# Mutating a nanobody against a bacterial nucleotidyltransferase family protein

The target, a bacterial nucleotidyltransferase family protein: MINPMLKVPRDKLPEFCRAHHILELAVFGSATRADFRPDESDVDLLVTFDPEAKFGLLAYGRIARELSELFGRRVDLVEKKGLKPAVRESVLGTEEILYAK

The starting nanobody, numbered sequentially along its chain: QVQLVQSGGGLVQAGGSLRLSCAASVRTFSNYVFGWYRQAPGKQRELVADIFPDGGALYADSGKGRFTISRDNAKNTVYLQMNRLKPEDTAVYYCHAKLLGVPGANAWGQGTQVTVSS

The predicted pose of the binder on its target:
């Protein structure tokens, strides 16, 4: 369940995701819990890119910055395939989908 | 694993300037989002500025137009230039580093006091 205090840019998100070859975008962490503080908490986003898309670190950093602008707050962008085993179980199954192709 | 060492704080008269520095001990400095936060006595810690790997910065309203965040990838150092300082800018300033794309990979600097006298 997404915390109701999180303002999700639902109008702009589909076009953004298509433009950046994002197949799925989800929120996890504090924004899915009651302890989310809209003035202080980062927004943790879990992303799956099209495997055919190729891009470098600067593009990844730009995507994170542009998402932060869209959400109006700092976004921590995490690729699903980059999750370490130790944290994977705590993240997967608790996420809430914001966009899926 | 990330160590952040801050410097550059101190006492300054209102209207003056200070430059804060934060040296990072990391192998992949360019992969981090760095930020400056501040905490005044009795208040919650608040964001001042973030700088992303692409060099783009986001600023909180309190310092917009007066503060500039920058990063020097060659020196593994992040700066906060603070101009036209006001007494309400008095706080302990903290640098923060977050390794983009890795949950829980973040660190805080030790803090540096900035005091602005009228």

All structures and binding changes here come from computer prediction, and none was measured in the lab.

## Trial 1

Is the D54W variant predicted to bind more strongly or more weakly than the starting design?

More weakly. The nanobody's D54, in CDR2, lies against target R62 and R65 and forms a salt bridge with R65. Tryptophan removes the charge and adds bulk beside this positive stretch of helix, probably a poor exchange. The variant cannot be placed reliably on the target.

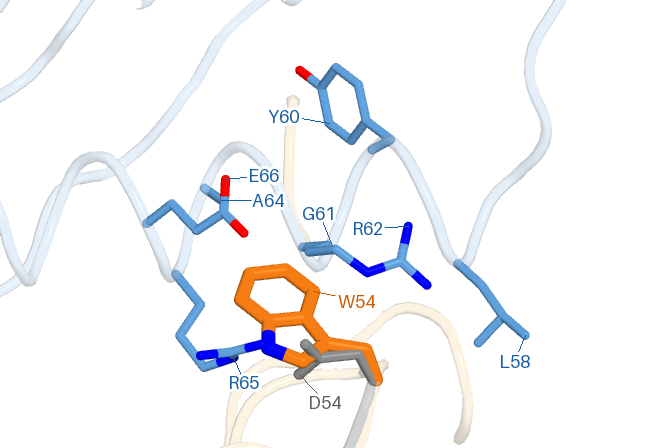
D54W overlaid on the earlier design's pose near target G61, R62 and R65, with the old side chain gray, the new one orange and target residues blue. In every panel, a dashed line is a polar contact in that particular model; the discussion ignores those that don't recur across predictions.

## Trial 2

Does F34Y weaken predicted binding?

No, binding looks unaffected. Neither phenylalanine nor tyrosine at this CDR1 position keeps a steady contact with the target, so the added hydroxyl appears to have no partner there. The starting design remains the running best.

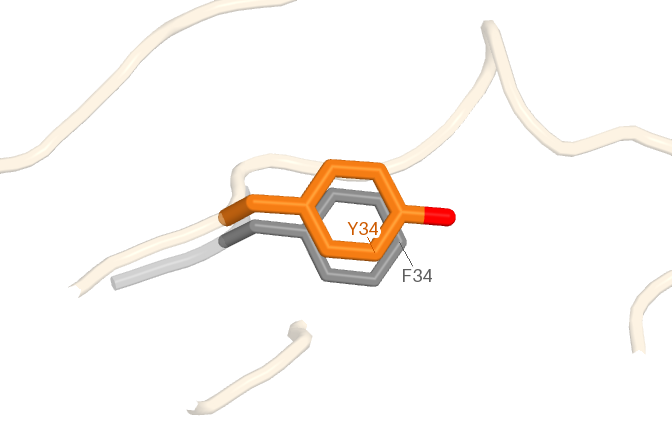
F34Y, with no target residue close enough to draw.

## Trial 3

How does predicted affinity change with V33D/G101V?

It falls, and the binding mode becomes uncertain. The nanobody's V33, in CDR1, only grazes target R74, while G101, in CDR3, makes a backbone-to-backbone hydrogen bond with the strand residue L77. A branched valine might disturb that pairing, or the new aspartate might be poorly accommodated; the two effects cannot be separated.

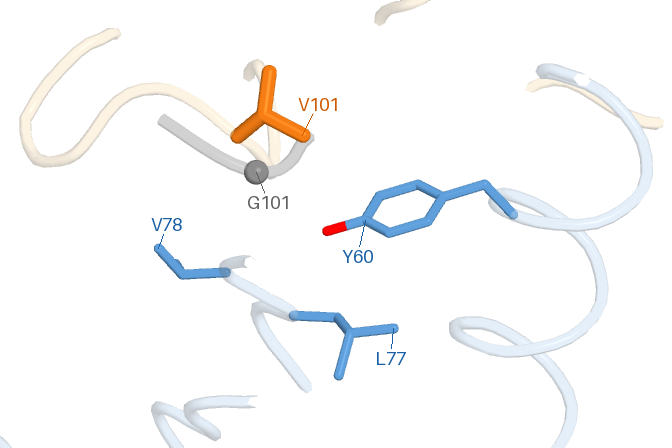
G101V overlaid on the earlier design's pose beside target Y60, L77 and V78.

## Trial 4

What does A57Q/L58Y do to the modelled interaction with the target?

It loosens the interaction. In CDR2, A57 brushes target R65 and L58 rests against target E69. Both replacements are larger and might crowd this helix, but without a dependable model of the complex, neither can be singled out.

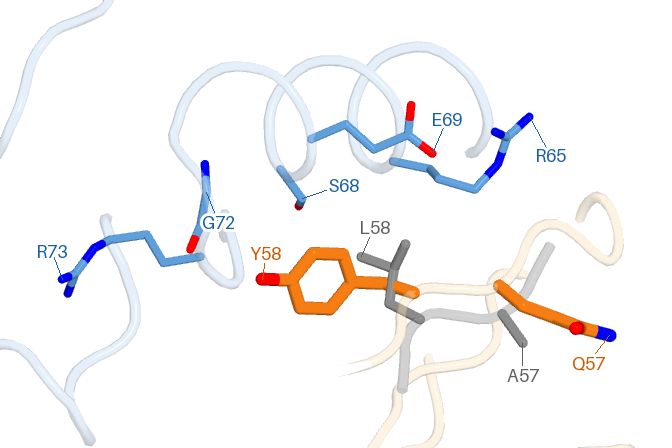
A57Q/L58Y near target R65, S68 and E69.

## Trial 5

Is the F52Y variant a stronger or a weaker predicted binder than the running best?

Neither; it binds about equally in the model. The CDR2 ring still sits against target A64 and R65, and its new hydroxyl forms a hydrogen bond with S68. However, the nanobody's P53 loses contact with target G61, and D54 no longer packs closely against R65. These changes may cancel out, and F52 stays.

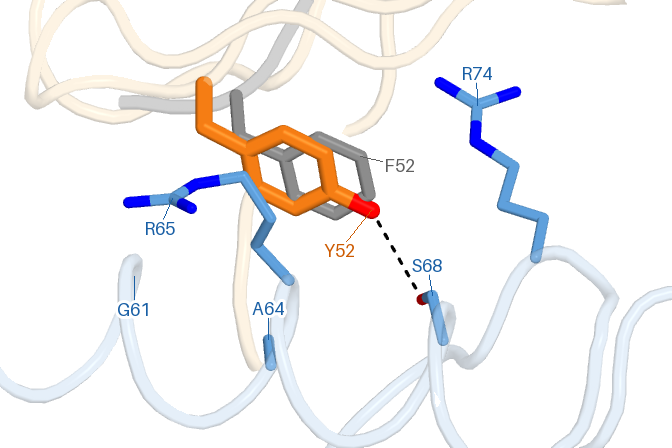
F52Y with target A64, R65 and S68.

## Trial 6

Is S30N/F52V expected to weaken binding?

Yes, and no trustworthy binding arrangement emerges. S30, in CDR1, has only slight contact with target L57, whereas F52 covers target A64 and R65. Valine probably cannot fill the space the ring leaves, although the asparagine may also contribute.

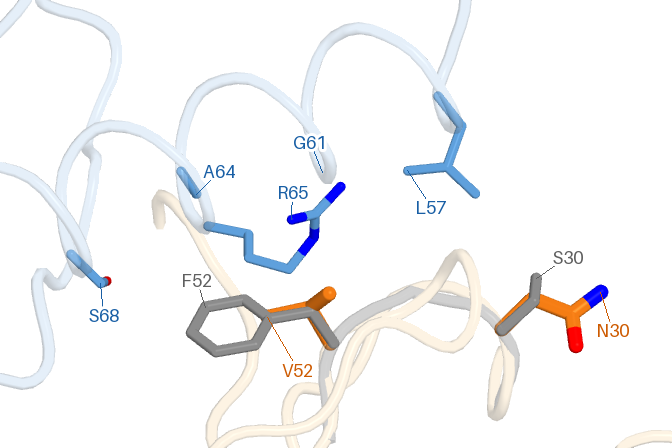
S30N/F52V overlaid on the earlier design's pose near target L57, A64 and R65.

## Trial 7

What happens to predicted affinity with S30I/F52S?

It falls, and the nanobody's placement is unresolved. Isoleucine could in principle suit the nearby target L57, but serine removes the ring that lies against A64 and R65. Together with F52Y and S30N/F52V, this suggests that position 52 needs an aromatic side chain, though both smaller replacements come with a change at position 30.

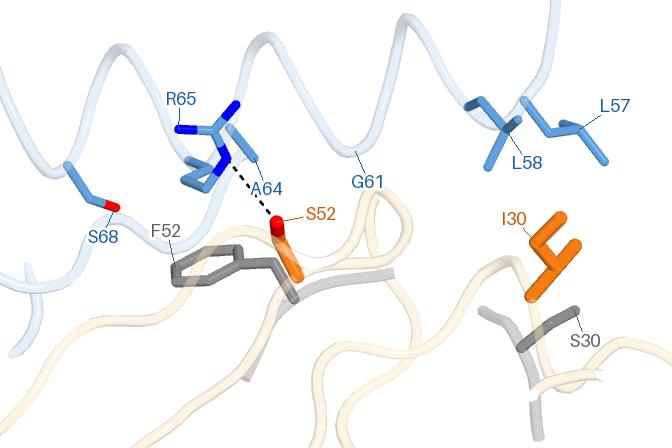
S30I/F52S near target L57, A64 and R65.

## Trial 8

What is D54L predicted to do to the interaction?

It loosens it, leaving no convincing model of the complex. Leucine is much closer to aspartate in size than tryptophan is, yet it also cannot form the salt bridge with target R65. Loss of charge therefore explains both results better than bulk alone does.

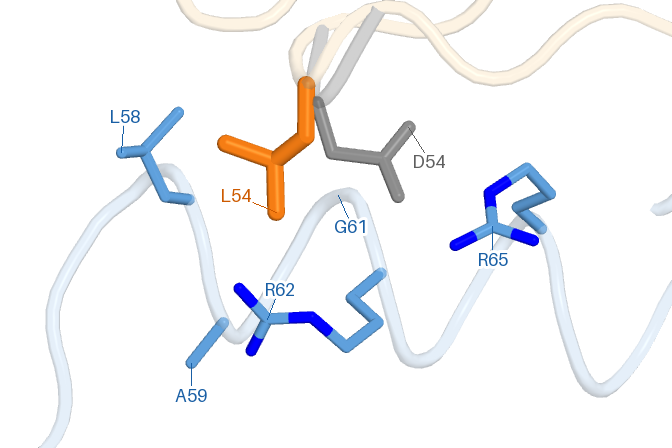
D54L overlaid on the earlier design's pose near target G61, R62 and R65.

## Trial 9

Does the F52Y/G101L variant come out as a stronger or a weaker binder than the running best?

Neither; predicted binding is about the same. Y52 touches target G61, A64 and R65. L101 trades glycine's backbone hydrogen bond with target L77 for hydrophobic contact with L57 and Y60, and the nanobody's L100 also reaches L57. As with F52Y alone, P53 loses G61 and D54 packs less against R65. Glycine appears dispensable at 101, but neither mutation is kept.

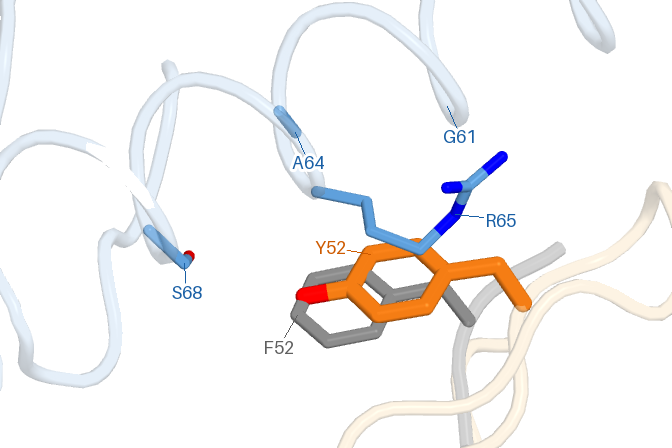
F52Y beside target G61, A64, R65 and S68.

## Trial 10

Does H96D weaken binding in the model?

No, it strengthens it greatly. H96, in CDR3, forms a hydrogen bond with R74 in a target loop, and aspartate turns this into a salt bridge. The nanobody's D50 already pairs with R74, so a second carboxylate likely holds the arginine more firmly. The gain comes even though Y37 loses its hydrogen bond to R74 and D54 packs less against R65. H96D becomes the running best.

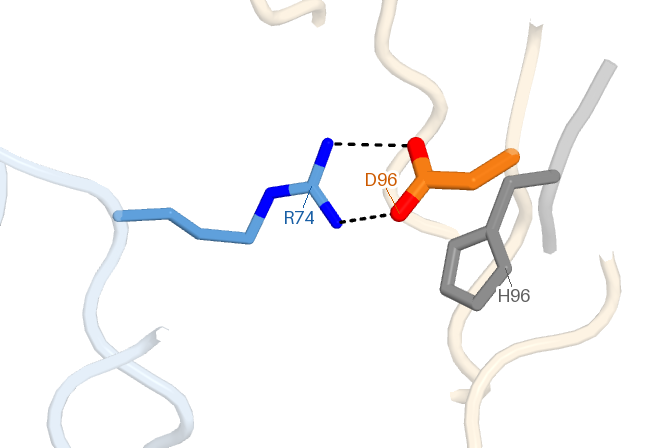
H96D beside target R74.

## Trial 11

How does predicted affinity respond to L58I/G101D?

It falls sharply, and the complex can no longer be modelled with confidence. In the running best, the nanobody's L58 lies along target R65, S68 and E69, while G101 only skims Y60, L77 and V78. Isoleucine's earlier branching may fit the helix poorly, or aspartate may be costly among those largely nonpolar residues. Either could be responsible.

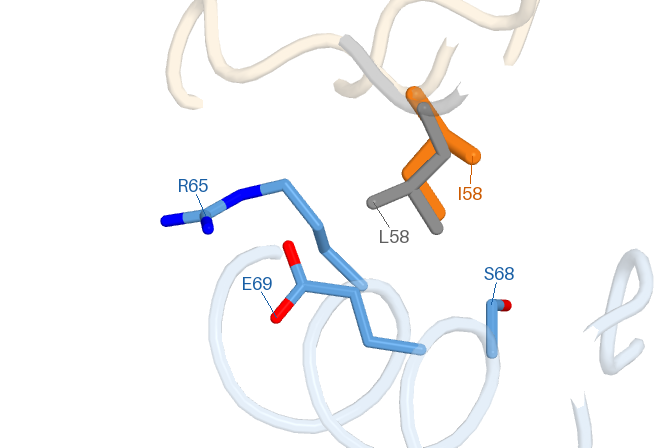
L58I beside target R65, S68 and E69.

## Trial 12

What does L58R/L100F do to the predicted interaction?

It tightens it considerably. In CDR2, R58 keeps leucine's contacts with target R65, S68 and E69 and adds a salt bridge to E69. In CDR3, L100 touches just target Y60, whereas F100 spreads across L57, Y60, G61 and A64, a patch well suited to a broad ring. The nanobody's D54 also gains contact with target L58 and G61, and its framework residue Q44 with D39. Both mutations plausibly help, and they join H96D in the running best.

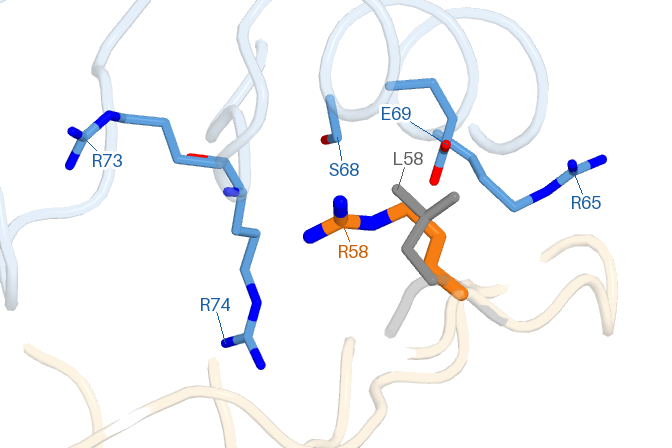
L58R with target R65, S68 and E69.

## Trial 13

Is the R58N variant expected to be a stronger or a weaker binder than the running best?

A much weaker one. Asparagine touches target R65 and forms a hydrogen bond to its backbone, but gives up S68 and E69, including the salt bridge. A short, neutral side chain apparently cannot replace arginine's reach and charge, so R58 stays.

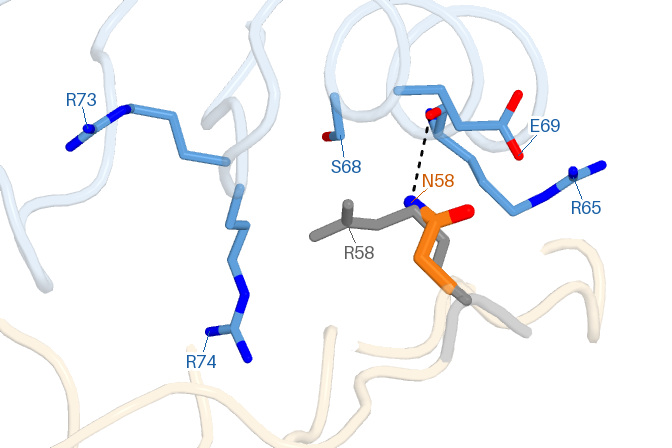
R58N near target R65, S68 and E69.

## Trial 14

Does D96H/V102G weaken predicted binding?

Yes, severely, and the nanobody finds no well-defined position. Restoring histidine removes position 96's salt bridge with target R74, which is the likelier cause given the effect of H96D alone. V102 has only marginal contact with target V78, but glycine there could also matter by making CDR3 more flexible.

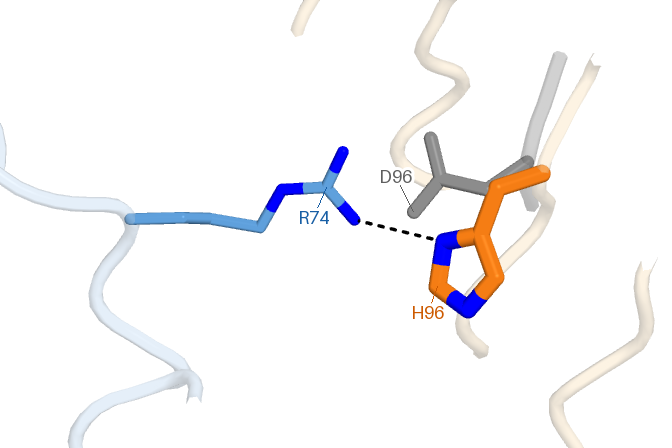
D96H beside target R74.

## Trial 15

What change in predicted affinity follows from G56F?

It drops steeply. G56, in CDR2, makes only a glancing contact with target R65, and the variant yields no reliable structure of the complex, so contacts do not explain the loss. The loop may need glycine's backbone freedom, or may lack room for a ring.

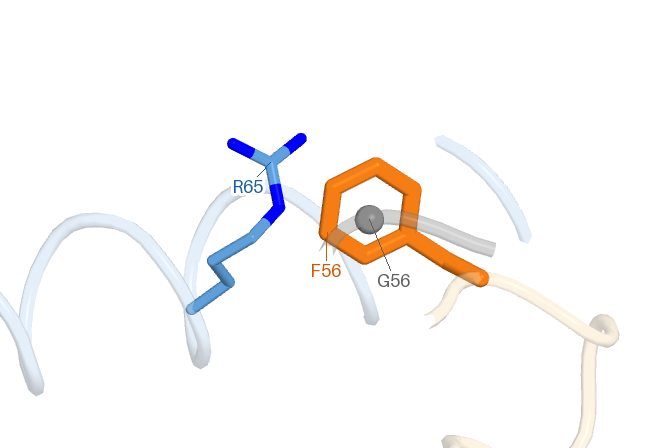
G56F near target R65.

## Trial 16

What does F34H/D54L do to the computed interaction?

It loosens it greatly. Position 34 just grazes target R74 with either side chain. D54 touches target L58, G61 and R62 and pairs with R65, whereas L54 touches only target L57 and L58. The nanobody's P53 loses L57, while Y37 regains its hydrogen bond to R74 and P103 contacts L83. The missing salt bridge is the probable cause, in line with D54L alone, though H34 may contribute.

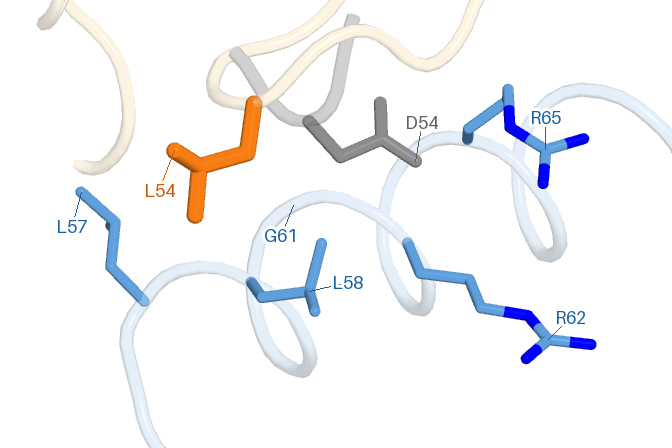
D54L among target L57, L58, G61, R62 and R65.

## Trial 17

Is the R58Q variant predicted to bind more strongly or more weakly than the running best?

Far more weakly. Glutamine is longer than asparagine, but it too touches only target R65, losing S68 and the salt bridge with E69. Polarity alone seems insufficient here, and R58 is retained.

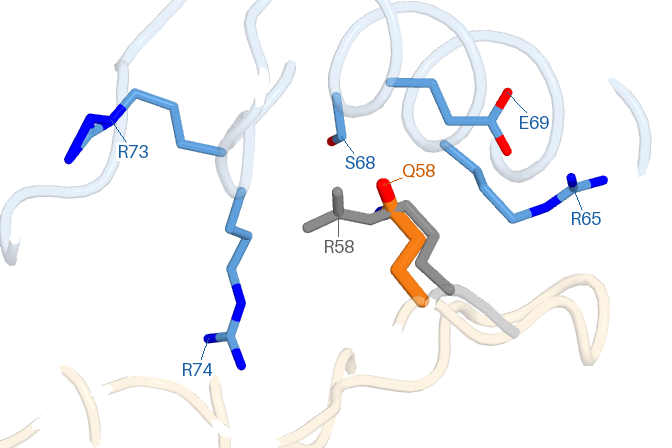
R58Q near target R65, S68 and E69.

## The best design and what the target wants

The best design carries L58R/H96D/L100F. It has a confidently modelled interface and is predicted to bind far more strongly than the starting nanobody.

Its sequence: QVQLVQSGGGLVQAGGSLRLSCAASVRTFSNYVFGWYRQAPGKQRELVADIFPDGGARYADSGKGRFTISRDNAKNTVYLQMNRLKPEDTAVYYCDAKLFGVPGANAWGQGTQVTVSS

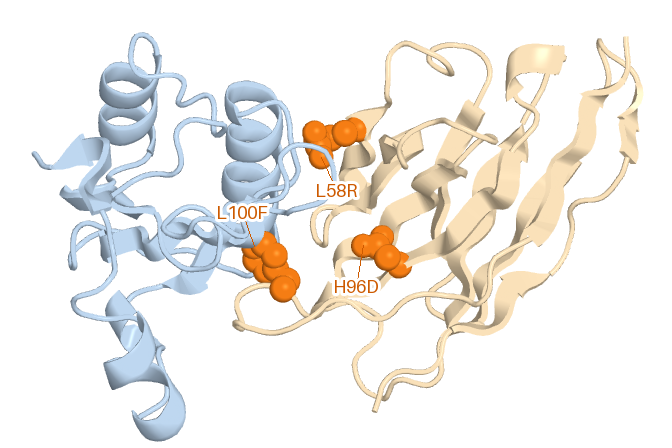
The final complex, with the target pale blue, the nanobody pale orange and the side chains at 58, 96 and 100 as orange spheres.

The predictions favor matching the target's exposed charges. Target R74 is best served by the nanobody's aspartates at 50 and 96, with V33 alongside, and H96D is the only gain traced to a single mutation. On the helix, target R65 calls for a negative partner, D54, and target E69 for a long, positive one, R58.

They also favor rings against the helical surface. Phenylalanine or tyrosine at nanobody position 52 covers target A64 and R65, and F100 covers L57, Y60, G61 and A64, although its benefit is never separated from that of R58. Further modelled contacts, whose importance is untested, link the nanobody's Q44, P53, K98, P103 and N106 to target D39, L57, D76, V78 and D42, respectively.

The predictions argue against hydrophobic replacements for D54, neutral amides in place of R58 and a bulky ring at G56. Less certainly, since the evidence comes from paired mutations, they disfavor small side chains at 52 and valine or aspartate at 101.